The target is the bacterial IS66 family insertion sequence element accessory protein TnpB.

Target sequence: MIQVPAQASVFVMHESVSFRNGIDGLAAVARVVLGQVPMSGAFFVFRNRGRHMLRILYYDGGGFWLCTRRLSKGRFSNWPTGDGTQPCSPLLARDLQVLIWGGDPSSCSFPELWRKIA

Starting nanobody, numbered sequentially: EVQLVESGGGLVQPGGSLTLSCAASGFTISSYSSAWYRQAPGKKRELVAGISTDGTLFYMDSVKGRFTISRDNAKNSVYLQMNSLRAEDTAVYYCAAINGKRFRYLYWGQGTLVTVSS

Predicted starting complex, target first:
Amino acid sequence: MIQVPAQASVFVMHESVSFRNGIDGLAAVARVVLGQVPMSGAFFVFRNRGRHMLRILYYDGGGFWLCTRRLSKGRFSNWPTGDGTQPCSPLLARDLQVLIWGGDPSSCSFPELWRKIA
Amino acid sequence: EVQLVESGGGLVQPGGSLTLSCAASGFTISSYSSAWYRQAPGKKRELVAGISTDGTLFYMDSVKGRFTISRDNAKNSVYLQMNSLRAEDTAVYYCAAINGKRFRYLYWGQGTLVTVSS
């Protein structure tokens, strides 16, 4: 099971992409479309055109990992879309876990933090 | 002043070809990743193709083998060669330059209309 460190940079691409792209194809998307360094150690999250699968691409210092999750039922319907001026949204690791399970982080009730954490 | 200006749109028959140009002024296009987007009537803007600072290319599956993106650093311009055009390619085409540090398209053109019809 993939573990995403709490402090990891997570970027969720707004547009769906074809999952015929493998590691090299999605690394090219991260570089070209998101303007990010694919080998930075950040986690790049993509949804397929059918909206029932997501993939997470990351580099661990020695190689790339490409993790795929297919929903048994339903779609990733609560995908970050921004206001149309950005190709991706940054995400907290907590919010990524909700998204991985097909949930909506914005609809979740969380305990209020004692202090805001930047 | 910083600008991107698209040109080369027009009316073309199915199976025809067009070359779109995107001229940058006020900044050096080769220092940024560049992308072409399109927006058909009633649809959201979608990625078409991109080229990174190091020349890495990316194409969406719907245009692979038909469209070619290129950059001419001497003319400070990015081009989209569109071949084997189909009615589905009818859209306003936008050029964007990408600043990876901010996930923003810092510069957008105003668009050039491509109509594919008999």

All structures and outcomes here come from computer prediction, not from laboratory measurement.

What happens when the binder's CDR3 takes two substitutions, G to D at position 100 and Y to M at position 105?

Result: The variant is predicted to bind more weakly. Originally, G100's backbone hydrogen-bonds to target Q36 and Y105 rests on target P87. The variant cannot be placed reliably, and neither substitution can be blamed alone. The start remains the working design.

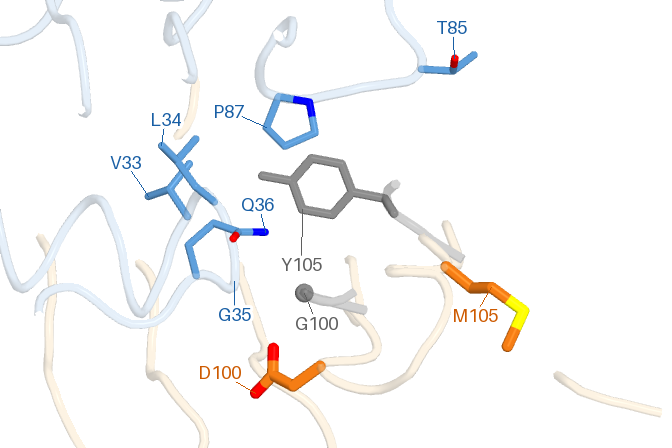
Substitutions at positions 100 and 105 are overlaid on the earlier pose near target Q36 and P87, with old side chains gray, new ones orange and target residues blue. Here and below, any dashes link polar atoms that lie close in one sampled model; the text counts only contacts that most of the models share.

How does F to L at position 58, in CDR2, fare?

Result: It is predicted to bind more tightly and becomes the working design. Leucine keeps phenylalanine's contacts with target V29 and V32 but leaves N21. Binder D54 and T56 gain contacts on the same target helix, although two framework hydrogen bonds disappear. The smaller side chain may let CDR2 settle closer.

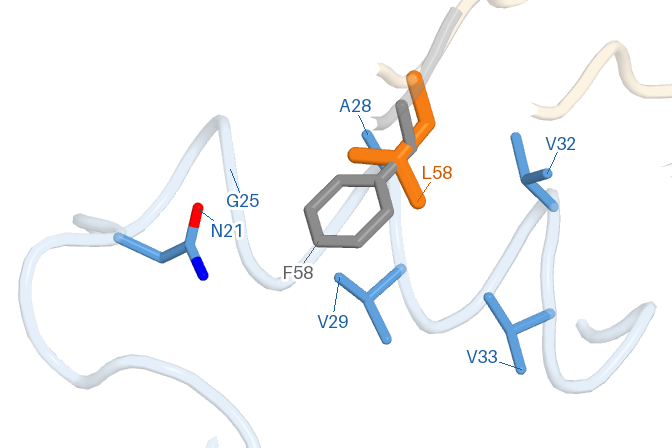
F to L at position 58 is shown with target N21, V29 and V32.

What does R to H at position 104, in CDR3, do?

Result: Predicted binding is about the same, so the working design stands. Arginine lies against target Q86, whereas histidine only grazes T85 and Q86. A backbone hydrogen bond with target T85 passes from binder Y105 to L106, perhaps an even trade.

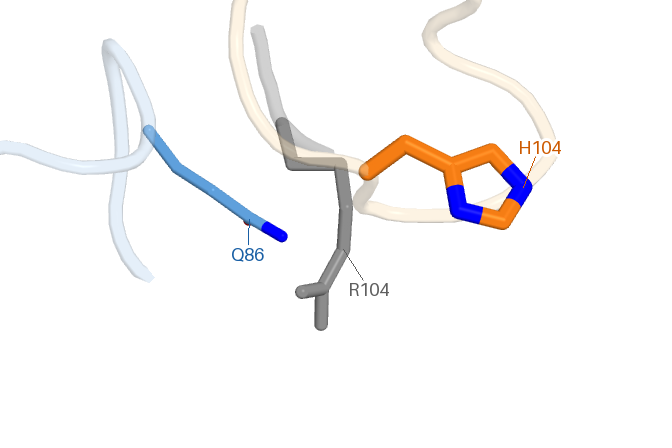
R to H at position 104 appears beside target Q86, with the old binder overlaid on the new pose.

What about F to I at position 103, also in CDR3?

Result: The variant is predicted to bind about as tightly, and F103 stays. Both side chains contact target F11 and C88, suggesting that this nonpolar patch does not require an aromatic partner.

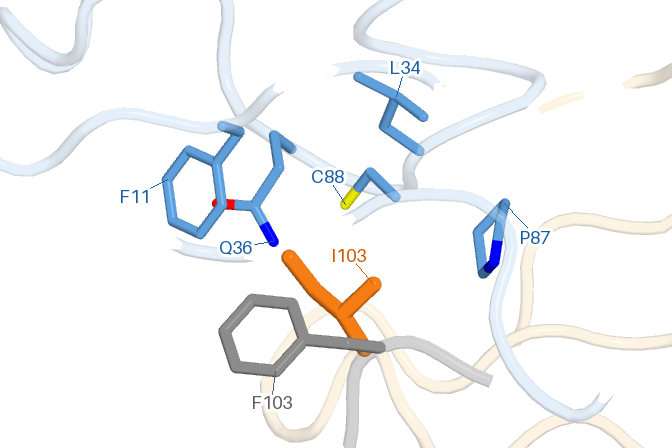
F to I at position 103 is shown with target F11 and C88.

How does the binder respond to S to N at position 34, in CDR1?

Result: Predicted binding hardly changes, and S34 is kept. Either residue only brushes target V32, so little seems to be at stake.

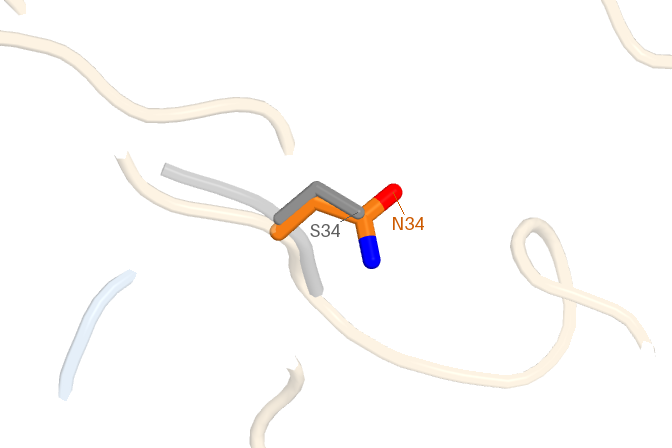
S to N at position 34 is shown, with no target residue near enough to draw.

What if S to N at position 34 comes with L to D at position 58?

Result: This pair is predicted to bind much more weakly and is dropped. No reliable pose emerges. Since N34 alone is neutral, suspicion falls on D58, which would put a charge against nonpolar target V29 and V32.

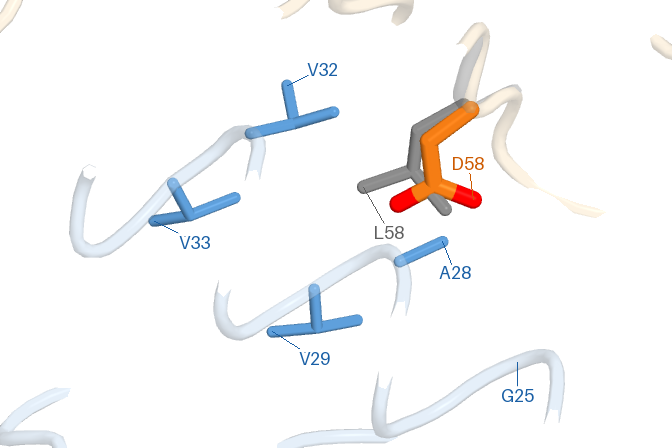
L to D at position 58 is overlaid on the earlier pose near target V29 and V32.

How does R to Y at position 104 compare with the working design?

Result: Predicted binding is similar, so R104 remains. Tyrosine merely skims target T85 and Q86. Binder F103 loses target C88, and binder Y105 loses target T85 and Q86. The contacts do not explain why this costs so little.

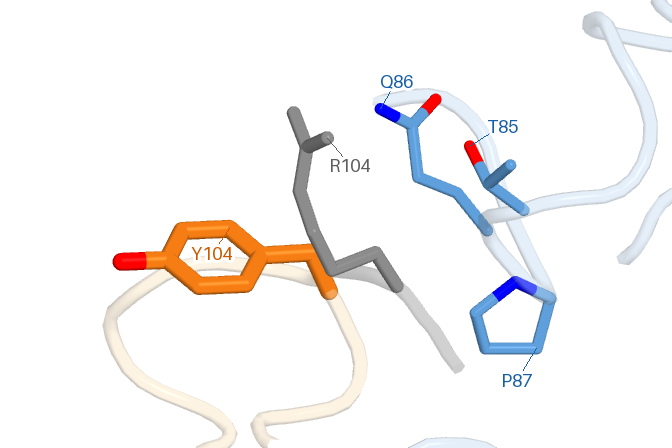
R to Y at position 104 is shown with target T85, Q86 and P87.

What follows from F to T at position 103?

Result: The variant is predicted to bind about equally well and is not adopted. Threonine gives up target F11 and C88, while binder I98 replaces Y105 against target P87. Such rearrangement within CDR3 may offset the loss.

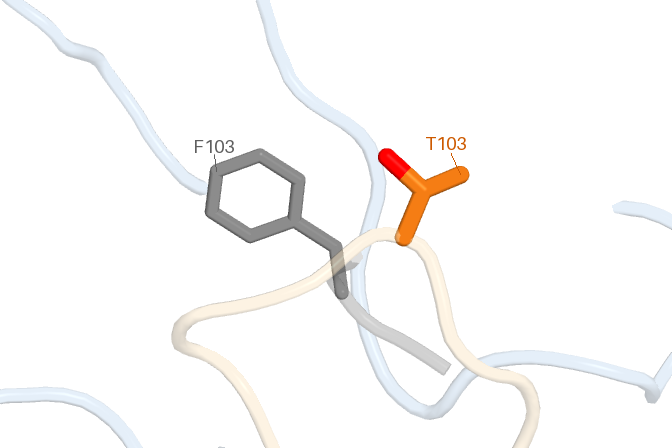
F to T at position 103 is shown with the old binder overlaid on the new pose and no target residue nearby.

What comes of combining T to V at position 56 with L to A at position 58, both in CDR2?

Result: Predicted binding holds level, and neither substitution is kept. V56 retains threonine's contacts with target A28, R31 and V32, while A58 keeps target V29 and V32 and adds A28. Two framework salt bridges appear, possibly balancing contacts lost elsewhere with target R31 and Q36.

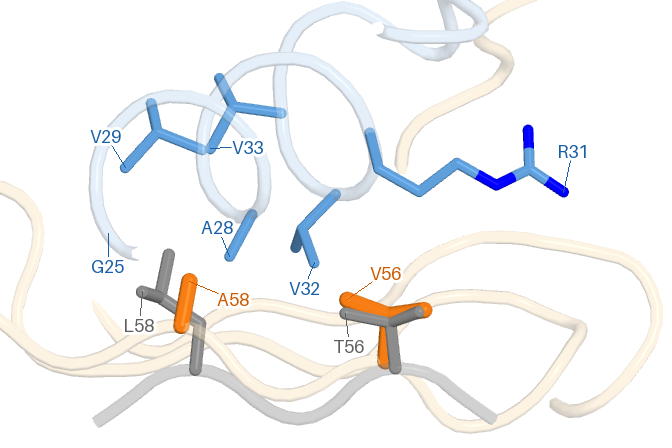
Substitutions at positions 56 and 58 are shown with target A28, V29, R31 and V32.

And R to L at position 104?

Result: Predicted binding is essentially unchanged, as is the working design. Leucine makes only glancing contact with target T85 and Q86, and binder L106 takes over target T85 and P87 from Y105. Arginine's charge appears dispensable.

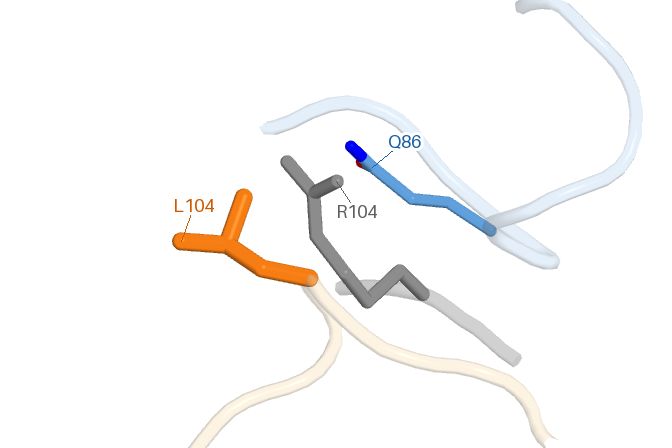
R to L at position 104 appears beside target Q86, with the old binder overlaid on the new pose.

What is the effect of L to W at position 58?

Result: The variant is predicted to bind far more weakly, so L58 stays. It has no dependable pose. Tryptophan is probably too bulky for the space leucine occupies against target V29 and V32.

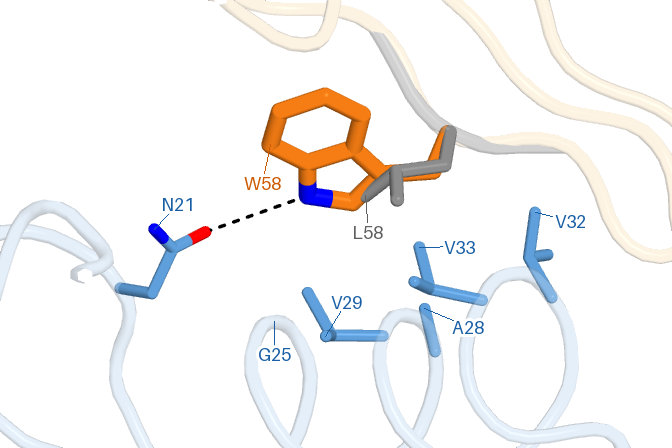
L to W at position 58 is shown with target N21, V29 and V32.

How does S to T at position 33, in CDR1, turn out?

Result: It is predicted to bind much more weakly and is set aside. Serine sits against target V32 and hydrogen-bonds to the backbone of target R31 and V32. The variant cannot be positioned with confidence. Threonine keeps the hydroxyl, but its extra methyl may crowd this close fit.

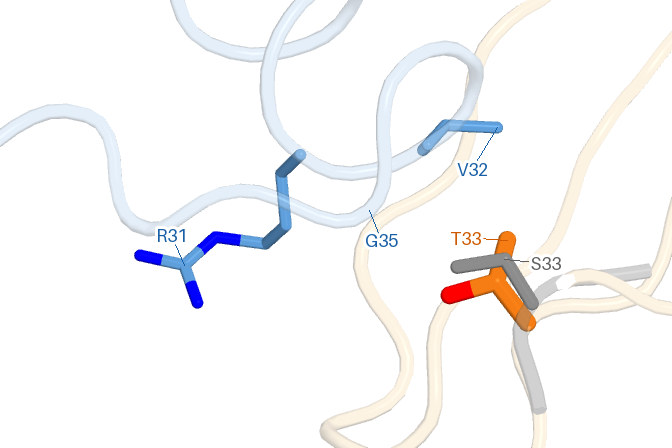
S to T at position 33 is shown with target R31, V32 and G35.

What happens with G to Y at position 100?

Result: This variant is predicted to bind more weakly, and G100 stays. Tyrosine meets target G35, but the backbone hydrogen bond to target Q36 goes, as does binder Y105's hold on target T85, Q86 and P87. The large ring may displace CDR3.

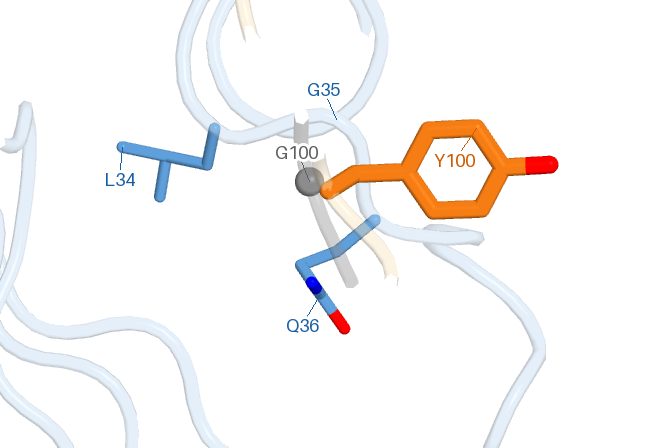
G to Y at position 100 is shown with target L34, G35 and Q36.

What happens with G to T at position 100?

Result: This variant is predicted to bind more tightly and becomes the working design. Threonine also forfeits the bond to target Q36, but nestles against target L34 and G35 without dislodging binder Y105. Binder R45 and E46 form salt bridges with target E15 and R49, respectively, while CDR2 sheds some helix contacts. A compact side chain seems to suit this spot.

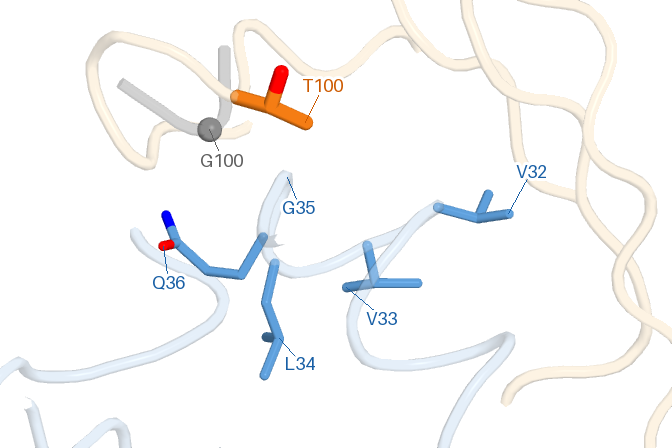
G to T at position 100 is shown with target L34, G35 and Q36.

What do S to Q at position 33 and F to N at position 103 do together?

Result: The pair is predicted to bind far more weakly and is discarded. Beforehand, S33 hydrogen-bonds to target V32's backbone and F103 contacts target F11 and C88; afterward, no pose is trustworthy. Earlier variants make crowding at position 33 the likelier cause, though neither substitution is isolated.

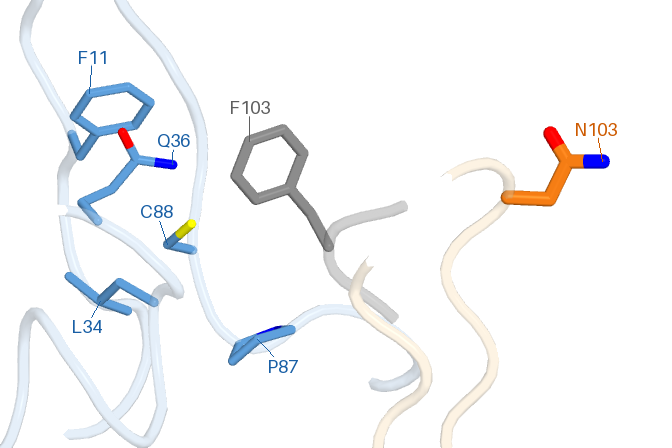
F to N at position 103 is overlaid on the earlier pose near target F11 and C88.

How does L to A at position 58 fare alongside N to D at position 99, in CDR3?

Result: The variant is predicted to bind more tightly, and both substitutions are kept. Alanine, like leucine, touches target A28, V29 and V32, while neither residue at position 99 makes lasting contact. Binder M60 shifts from target V17 to N21. These contacts do not explain the gain, and neither substitution earns the credit alone.

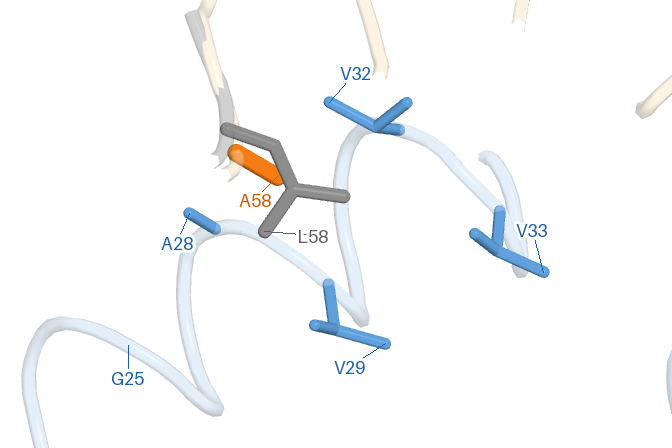
L to A at position 58 is shown with target A28, V29 and V32.

This working design, carrying A58, D99 and T100, is the best overall. It is predicted to bind much more tightly than the start, with moderate confidence in its modelled interface.

Final sequence: EVQLVESGGGLVQPGGSLTLSCAASGFTISSYSSAWYRQAPGKKRELVAGISTDGTLAYMDSVKGRFTISRDNAKNSVYLQMNSLRAEDTAVYYCAAIDTKRFRYLYWGQGTLVTVSS

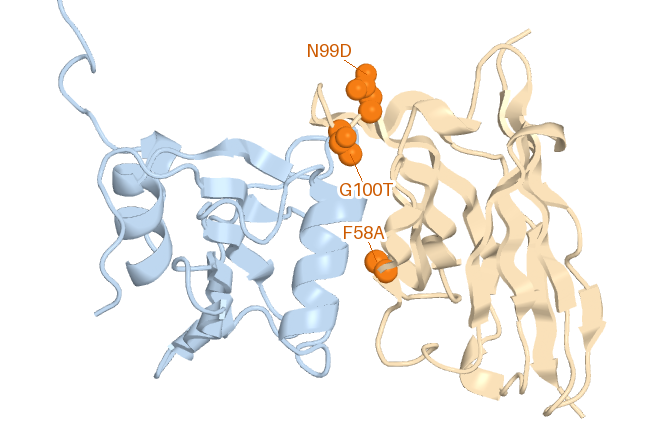
The whole final complex shows the target in pale blue, the binder in pale orange and side chains that differ from the start as orange spheres.

The predictions favor a close fit to the target helix around V29 and V32. That means serine at binder position 33 to reach the target backbone, a modest nonpolar residue at 58 (leucine, or alanine alongside D99), and compact threonine at 100 against target L34 and G35. Around this core, binder R45, E46 and D54 pair with target E15, R49 and R31, respectively, and binder Y105 lies along the target loop from T85 to P87. Binder positions 34, 103 and 104 tolerate every single substitution tried. The predictions argue against enlarging position 33, placing a large ring at 58 or 100, and probably putting a negative charge at 58.